# Fitting a nanobody to a VOC family protein from Cohnella

An aspartate sits in a loop of a VOC family protein from Cohnella, a negative charge flanked by alanine and valine. That protein was the target here, and the binder was a nanobody, a single antibody domain with three variable loops, CDR1 to CDR3, on a supporting framework.

Target sequence: MNILETALLANDLEPIKRFYMDTLGLSVATETEERVSFRAGASRLTFERSADVANPYYHFAFNVSTSRMETALEWLEAKGVEVRFVRGSRIVHSESWNSESVYFGDPAGNVVELIARHSLPGGSSEPYHPGSVFGISEIGLPADDVPALSAYLQDVAGVDVYRREDVSFAPLGDEEGLFILSSVGRTWLGSEQPSVVYPLRVALRQEGRDLPRILHYPYSLEFR

Starting nanobody: QVQLVESGGGLVQPGGSLRLSCAASGSDSDNVMRGWYRQAPGKQRELVAHIINPSFINYADSVKGRFTISRDNAKNTVYLQMNSLKPEDTAVYYCNEIDLDALFRVSASDEGYRSWGQGTQVTVSS

Folding the sequences together gives this model.
């Protein structure tokens, strides 16, 4: 699944711009007083300014091409970004996903992840740098009924369950891009923050019928 | 044209309760966020609570545990139950409705995606 764009809400764009542009080194694709969009490889990460939704926050991840996740950890810490501990480690290894991840926060309280998926072709032995980001890997979708949302998205977006799902958690898509369905109130991995439903938009590179709203959720799905 | 009419404001003693109502007409209730805002004299309007549906409710920190927002789609009405009222809750309370699709279509004016009621006064005083 190819995520072309994820559009999220933020109350203040200035700290967001400083973080993603100056700290993380992503280039700005577009900017106005009301929105900013960053290049994340082939994907766009967009923030829309909102005064009407208090303290919105999300989980999302970037795919990185480095096979040396320790260099991403060091790079982030050299920039003053605190990499969080998960079960006693700052680098999270998943045998079942064949991946390594690091988790950190942004100024808006978003739970941000860099993930290296070792089963993807084109992995690099070069140290991490901002150009190692080649796409949006994950977007979190909190749900009050994970099995129902999972079945719906598998039908309307033509995606499959990635590895395994259960009643509270469902990764949908593939290693290029996943919806991460999580029961409302479940803690986002790499944080102390519960999953909460906030408005968001996702655009996919595939044919399909645009959904201005996914079921009863304030989630918009576009196909390009 | 959306019209929003608030009711239920008044004078109450500290520790008391009030229930505000906001009846809407001319609205598609399925694709909107509804909220309560308040404005005290000399202060900026601030969010109190918003609701999209029963699963998606948020509160300002200052009212958590004391206020409850709810929505009756059959009556096209949003409620704010206010318990344990304090003098600092004194304000004009405004209902609003926000088109969810417009949140991602930024306009220089913002006026095209929001509707406001006239407000109802809540006074908490001994």
């Amino acid at each position: 699944m190819n995520i072309l764009e994820t559009a999220l809400l933020a109350n203040d764009l200035e700290p967001i711009k400083r973080f993603y542009m100056d700290t993380l080194g992503l280039s700005v694709a577009t900017e106005t007083e009301e929105r900013v969009s960053f290049r994340a490889g082939a994907s766009r990460l967009t923030f829309e300014r909102s005064a009407d939704v208090a303290n919105p926050y999300y989980h999302f991840a970037f795919n990185v091409s480095t096979s040396r996740m320790e260099t991403a950890l060091e790079w982030l810490e050299a920039k003053g970004v605190e990499v969080r501990f998960v079960r006693g480690s700052r680098i999270v290894h998943s045998e079942s996903w064949n991946s390594e991840s690091v988790y950190f926060g942004d100024p808006a309280g978003n739970v941000v992840e860099l993930i290296a998926r070792h089963s993807l072709p084109g992995g690099s032995s070069e140290p991490y740098h901002p150009g190692s980001v080649f796409g949006i890997s994950e977007i979190g979708l909190p749900a009050d009924d994970v099995p129902a949302l999972s079945a719906y998205l598998q039908d309307v977006a033509g995606v499959d369950v990635y590895r395994r799902e259960d009643v509270s958690f469902a990764p949908l898509g593939d290693e290029e891009g996943l919806f991460i369905l999580s029961s409302v109130g479940r803690t986002w991995l790499g944080s102390e923050q519960p999953s909460v439903v906030y408005p968001l938009r996702v655009a996919l590179r595939q044919e399909g019928r645009d959904l201005p709203r996914i079921l009863h959720y304030p989630y918009s799905l576009e196909f390009r | 044209q959306v019209q929003l009419v608030e009711s239920g404001g008044g004078l109450v003693q500290p520790g008391g309760s009030l229930r505000l109502s906001c009846a809407a007409s001319g609205s598609d209730s399925d694709n909107v966020m509804r909220g309560w805002y308040r404005q005290a004299p000399g202060k900026q309007r601030e969010l109190v609570a918003h609701i999209i549906n029963p699963s998606f409710i948020n509160y300002a920190d200052s009212v958590k545990g004391r206020f409850t927002i709810s929505r009756d789609n059959a009556k096209n009405t949003v409620y704010l139950q206010m318990n344990s009222l304090k003098p600092e809750d004194t304000a004009v309370y405004y209902c609003n409705e926000i088109d969810l699709d417009a949140l991602f279509r930024v306009s220089a004016s913002d006026e095209g995606y929001r509707s406001w009621g006239q407000g109802t006064q809540v006074t908490v005083s001994s």

Every structure and every verdict on binding below was computed, and none was measured. Residues are numbered sequentially along each chain, without an antibody numbering scheme. Each design was made from the template, meaning the best design up to that point.

## CDR3 and the target's loops

The first design combined P54G in CDR2 with A108R in CDR3, and was predicted to strengthen binding greatly. The starting nanobody could not be placed on the target with any certainty, so there were no earlier contacts to compare. Afterward, binder G54 had no consistent partner and R108 only grazed target E34.

Those contacts did not explain so large a gain. Glycine may have freed a backbone that proline had constrained, or arginine may have suited the nearby negative charge. Both mutations went into the template.

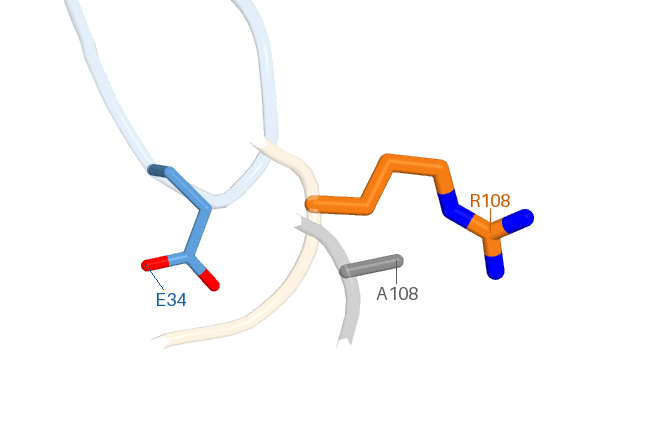
A108R beside target E34, with the old side chain in gray, the new one in orange and the target in blue. The close-ups each come from a single predicted structure, whose polar contacts are dashed; only those that persist from model to model count as bonds in the text.

Next came L100I and D101E in CDR3, which together strengthened predicted binding. Binder L100 had rested against target P199, while isoleucine reached both P199 and P218. Binder F56 also gained contact with target P218. Position 101 only brushed target P212, whether it held aspartate or glutamate. Proline rings offer nonpolar surface, so fuller packing against them was a plausible cause, though neither mutation was tested alone. The pair was kept.

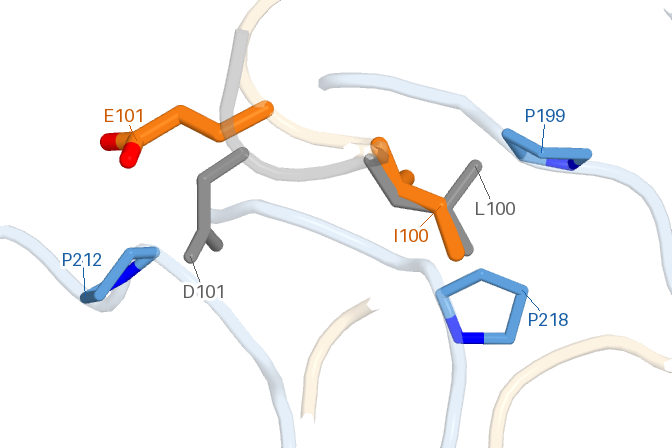
L100I and D101E with target P199, P212 and P218.

## CDR2 and the surface around target P218

F56N was predicted to weaken binding sharply. The binder's phenylalanine had lain against target D144, V197, H216, Y217 and P218. Asparagine touched only V197 and formed a hydrogen bond to its backbone. Farther off, binder Y37 lost its hydrogen bond to the backbone of target D52. A small polar amide apparently could not replace a broad ring spanning neighboring loops, and the template kept F56.

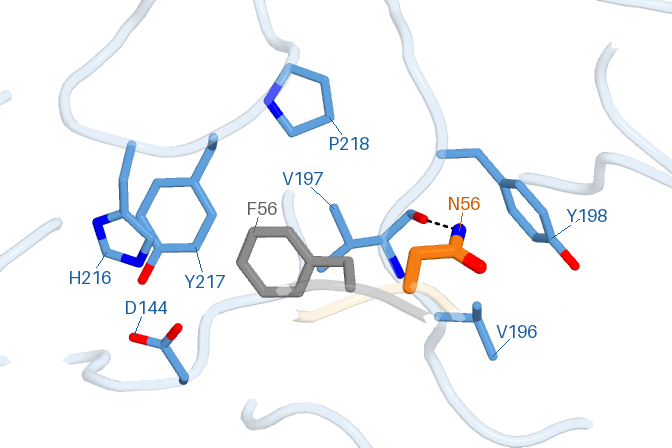
F56N among target D144, V197, H216, Y217 and P218.

## The target's D52 loop and neighboring strands

Pairing M33L in CDR1 with R105S in CDR3 led to stronger predicted binding. Binder M33 had packed against target D52 and V53, which the shorter leucine only skimmed. Position 105 traded a faint contact with target R35 for an equally faint one with E48.

More happened around them. Binder Y37 moved its hydrogen bond from the backbone of target D52 to the side chain, binder L47 met target V53, and binder H50 met target A54. Leucine may have let that loop settle, and removing an arginine near target R35 may have eased repulsion. Both mutations were carried forward.

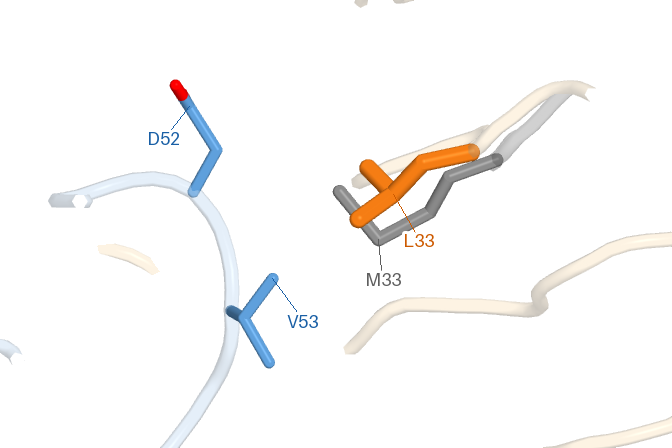
M33L next to target D52 and V53.

With F104V in CDR3, modelled binding weakened. The phenylalanine had reached across target A7, L8, L9 and E48 as well as P199, L200 and R201. Valine held on to the latter group, including a hydrogen bond from its own backbone to R201, but lost the rest. The contacts just gained by binder Y37, L47 and H50 were undone too. Valine is also hydrophobic, so the likely shortfall was in size and shape. The mutation was dropped.

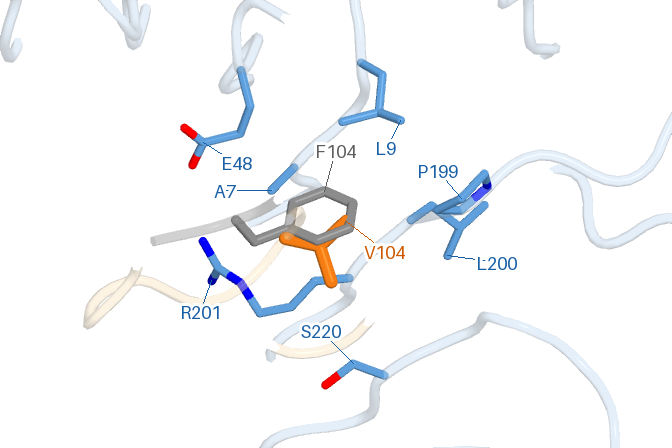
F104V with target A7, L9, E48, P199, L200 and R201.

The design carrying H50Y and F56Q was predicted to bind far more weakly than the template. Binder H50 had packed against target V53 and A54 and hydrogen-bonded to the A54 backbone, whereas tyrosine kept only V53. Glutamine at binder position 56 retained just target V197, much as asparagine had. Binder L47 and N58 also lost their packing. Losing the F56 ring could have accounted for much of the drop, which left the cost of H50Y uncertain. Neither mutation was kept.

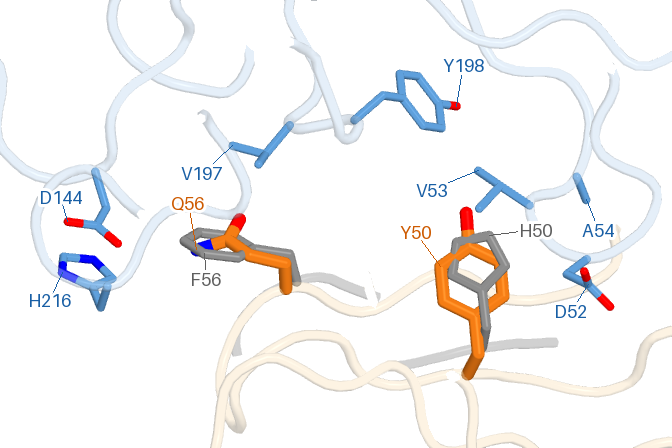
H50Y and F56Q with target D52, V53, A54, D144, V197, Y198 and H216.

H50N together with L103S weakened computed binding. Binder N50 hydrogen-bonded to the backbone of target D52 but gave up histidine's contacts with V53 and A54. In CDR3, L103 had packed against target L9 and P199, and serine found no lasting partner. Other contacts shifted both ways: binder N53 gained target P218, for example, while binder I100 lost it. Each mutation removed packing, so either could have been responsible. The template stayed as it was.

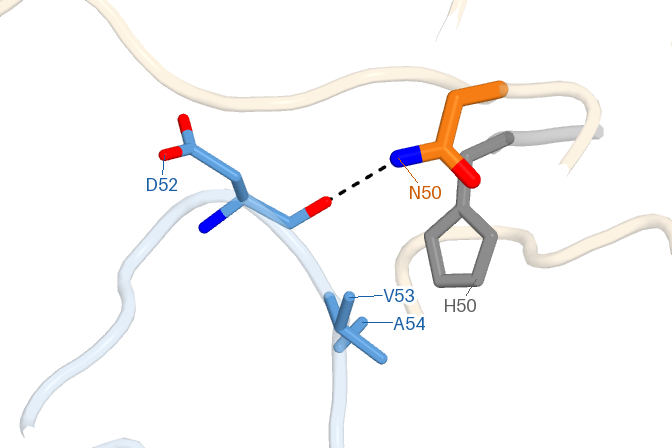
H50N alongside target D52, V53 and A54.

I98K, in CDR3, was predicted to strengthen binding. Isoleucine had touched target D52 with nothing to offer its negative charge. Lysine preserved the packing and added a salt bridge, as its long hydrocarbon stem and positive tip allow.

The surrounding network rearranged. Binder R114 lost its own salt bridge to target D52, and binder R108 let go of target E34 and R49. In exchange, binder L33 packed against target D52, binder D61 hydrogen-bonded to target N55, and the backbone of binder S109 bonded to target E34. Position 98 seemed a better place from which to pair with the aspartate, and K98 joined the template.

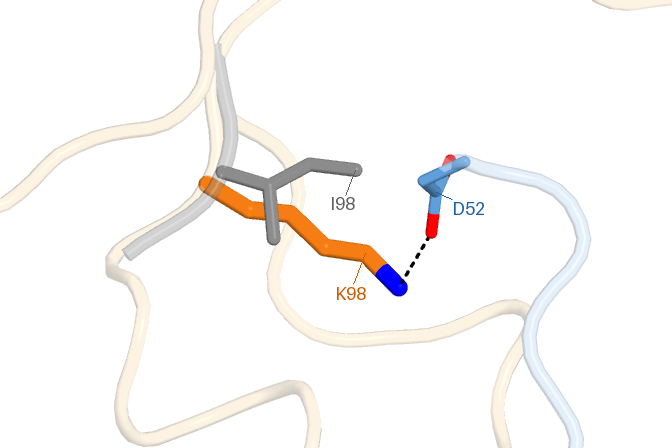
I98K and target D52.

## Along CDR2 and CDR3

For F56L, the prediction was a large loss of binding strength. Leucine still reached target V197, Y217 and P218, but no longer H216. Elsewhere, binder L47 lost target D52, binder H50 lost its bond to the target A54 backbone, and binder N58 came away from target Y198. Hydrophobicity alone appeared insufficient, perhaps because the flat ring also helped seat the rest of CDR2. F56 remained.

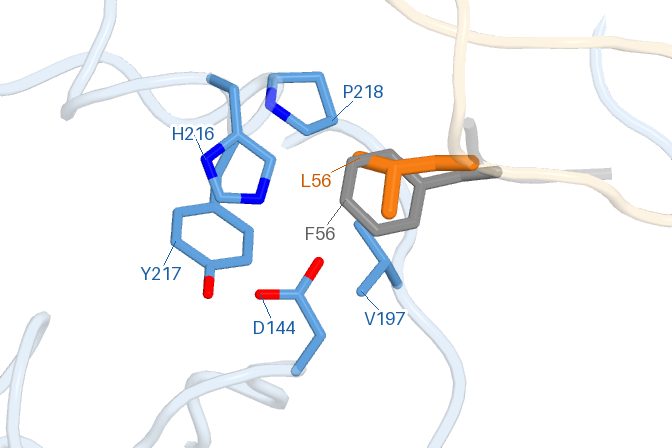
F56L with target D144, V197, H216, Y217 and P218.

S107R and S109N left predicted binding about the same. Binder position 107 made only glancing contact with target E34 before and after. At 109, the backbone hydrogen bond to E34 survived, while serine's side-chain bonds to target E34 and R49 gave way to packing against target S50 and a bond to the A51 backbone. This looked like an even trade, and the pair was not adopted.

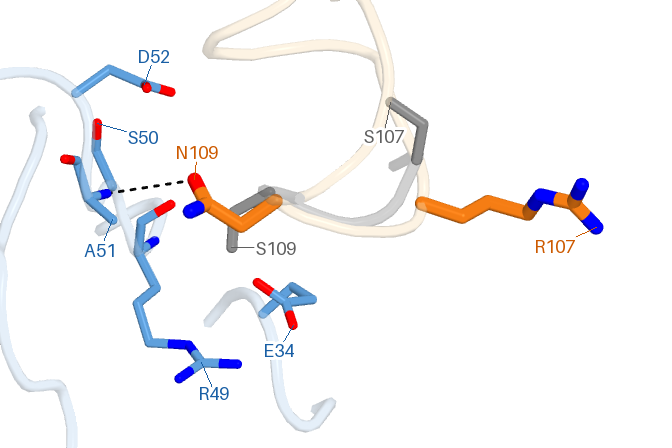
S107R and S109N near target E34, R49, S50 and A51.

Combining I57T with V106G made little difference to modelled binding. Neither residue at binder position 57 engaged the target consistently. V106 had only brushed target R35, and glycine made similarly light contact with E34, R35 and E48. New hydrogen bonds linked binder N31 to the target P212 backbone and the binder F104 backbone to target R35, while binder S109 lost its side-chain bond to E34. The replaced side chains probably contributed little, and the template was unchanged.

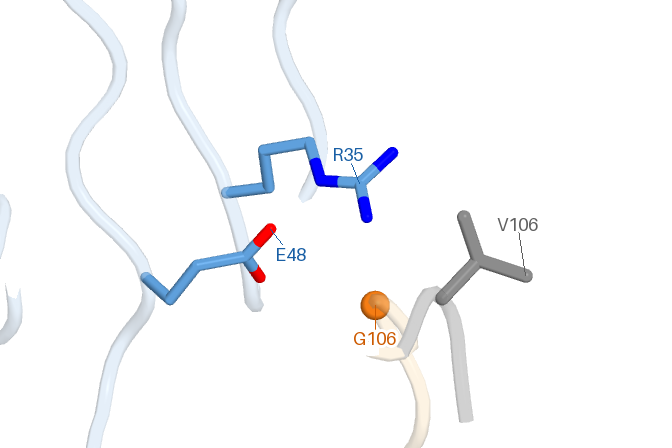
V106G near target R35 and E48.

## The target's Y198 and R213 loops

N58V was predicted to weaken binding. The binder's asparagine had leaned on target Y198, but valine packed against target A54 instead. Binder S109 lost both its backbone and side-chain bonds to target E34. New packing by binder F56 on target D144, and by binder L103 on target D52, evidently did not compensate. The branched valine may have fitted poorly beside Y198, and it was set aside.

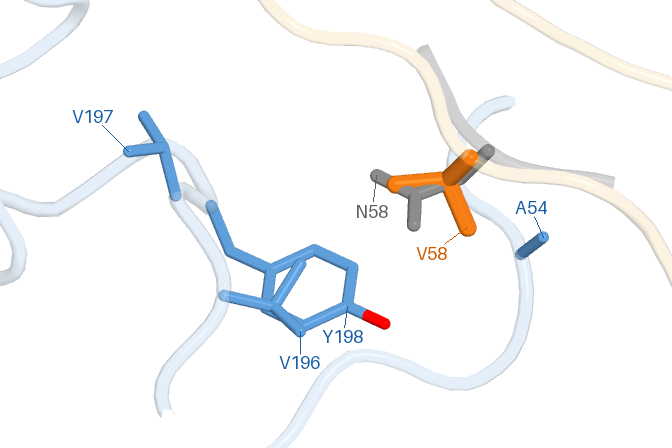
N58V with target A54, V196, V197 and Y198.

Introducing N53Y and N58R lowered the expected binding strength. Binder N53 had hydrogen-bonded to the backbone of target H216, and tyrosine replaced that bond with packing across R213, H216, Y217 and P218. Binder R58 kept target Y198 and added V196. However, binder I100 lost both target P199 and P218. The bulkier pair may have won its new contacts by displacing more useful ones, and it was not retained.

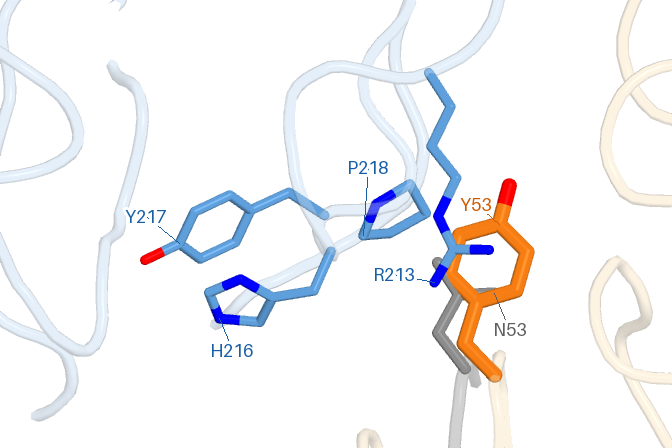
N53Y with target R213, H216, Y217 and P218.

D30S, in CDR1, had no appreciable effect on predicted binding. The aspartate had formed a salt bridge with target R213. Serine offered a hydrogen bond in its place, and the bond from the binder backbone persisted. This charge pair seemed to be worth little more than a neutral polar contact, as often happens where water can compete. The template kept D30.

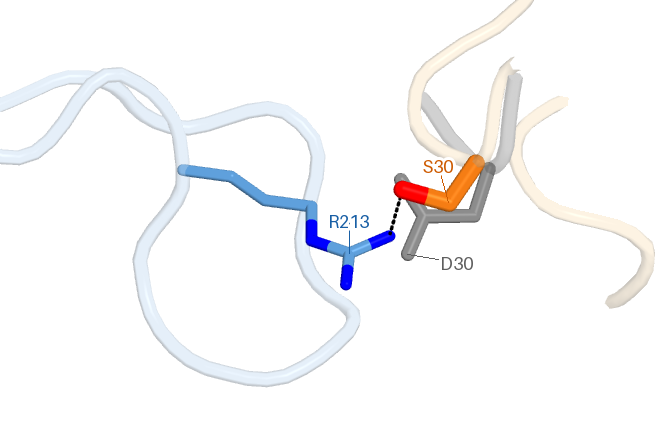
D30S beside target R213.

## Across the strands and the D52 loop

F104V with Y113R was predicted to weaken binding substantially. Valine again lost target A7, L8 and L9. Binder Y113 had both packed against and hydrogen-bonded to target D52, while arginine made no stable contact despite its complementary charge. Binder L47, D61 and L103 lost contacts as well. The drop exceeded that of F104V alone, suggesting an added cost from Y113R, although the earlier design had used a different template. Both mutations were discarded.

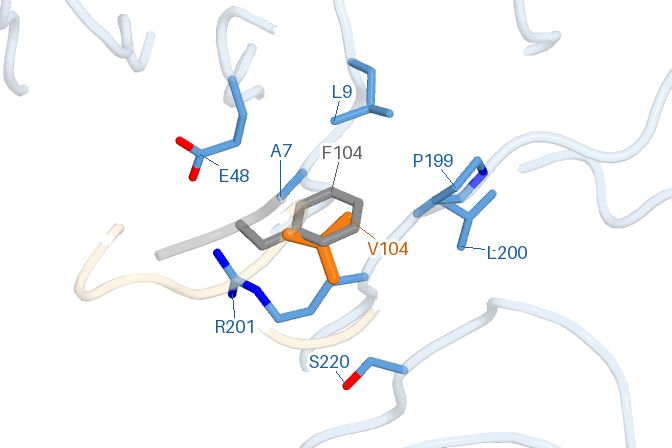
F104V among target A7, L9, E48, P199, L200 and R201.

L33V and Y113F gave weaker computed binding. Binder L33 had packed against target D52, which the shorter valine scarcely reached. Phenylalanine, lacking tyrosine's hydroxyl, lost both the hydrogen bond and the packing with that aspartate. Binder S109 also lost its bonds to target E34. These conservative mutations seemed to loosen the hold on D52, though their shares could not be separated, and neither entered the template.

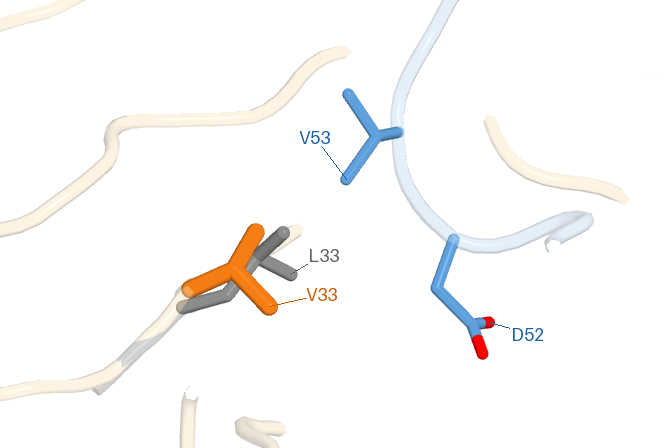
L33V next to target D52 and V53.

## The whole interface

The best design was the template established by I98K, carrying M33L, P54G, I98K, L100I, D101E, R105S and A108R. It was predicted to bind far more strongly than the starting nanobody, and its interface was modelled with confidence.

Final nanobody: QVQLVESGGGLVQPGGSLRLSCAASGSDSDNVLRGWYRQAPGKQRELVAHIINGSFINYADSVKGRFTISRDNAKNTVYLQMNSLKPEDTAVYYCNEKDIEALFSVSRSDEGYRSWGQGTQVTVSS

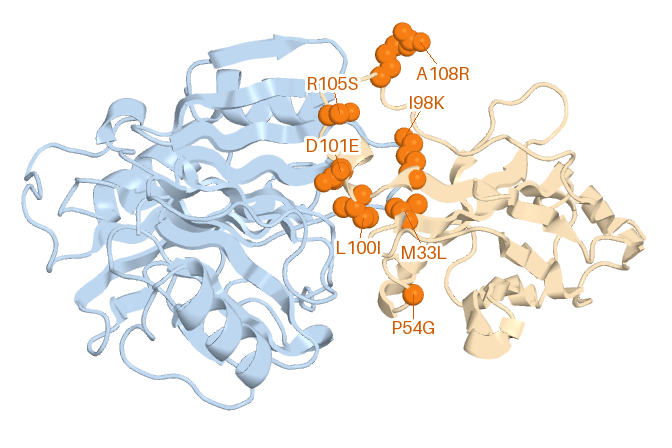
The final complex, with the target in pale blue, the binder in pale orange and side chains that differ from the start as orange spheres.

## What this target wants from a binder

The predictions favored phenylalanine at two binder positions: 56, against target V197 and H216 to P218, and 104, spanning target A7 to L9 and P199 to R201. Around them, the aliphatic side chains of binder I52, I100 and L103 covered target P199 and its neighbors.

At target D52, they favored a positive lysine at binder position 98, accompanied by hydrogen bonds from binder Y37 and Y113 and packing from L33 and L47. In CDR2, histidine at 50 and compact asparagines at 53 and 58 fared best, although only 58 was changed alone. Binder positions 30, 57, 106, 107 and 109 tolerated the substitutions tried.

The predictions argued against smaller, nonaromatic side chains at binder positions 56 and 104, even hydrophobic ones. They also disfavored valine at 58, added bulk at 53 and 58 together, and the combinations that removed binder L103 or Y113.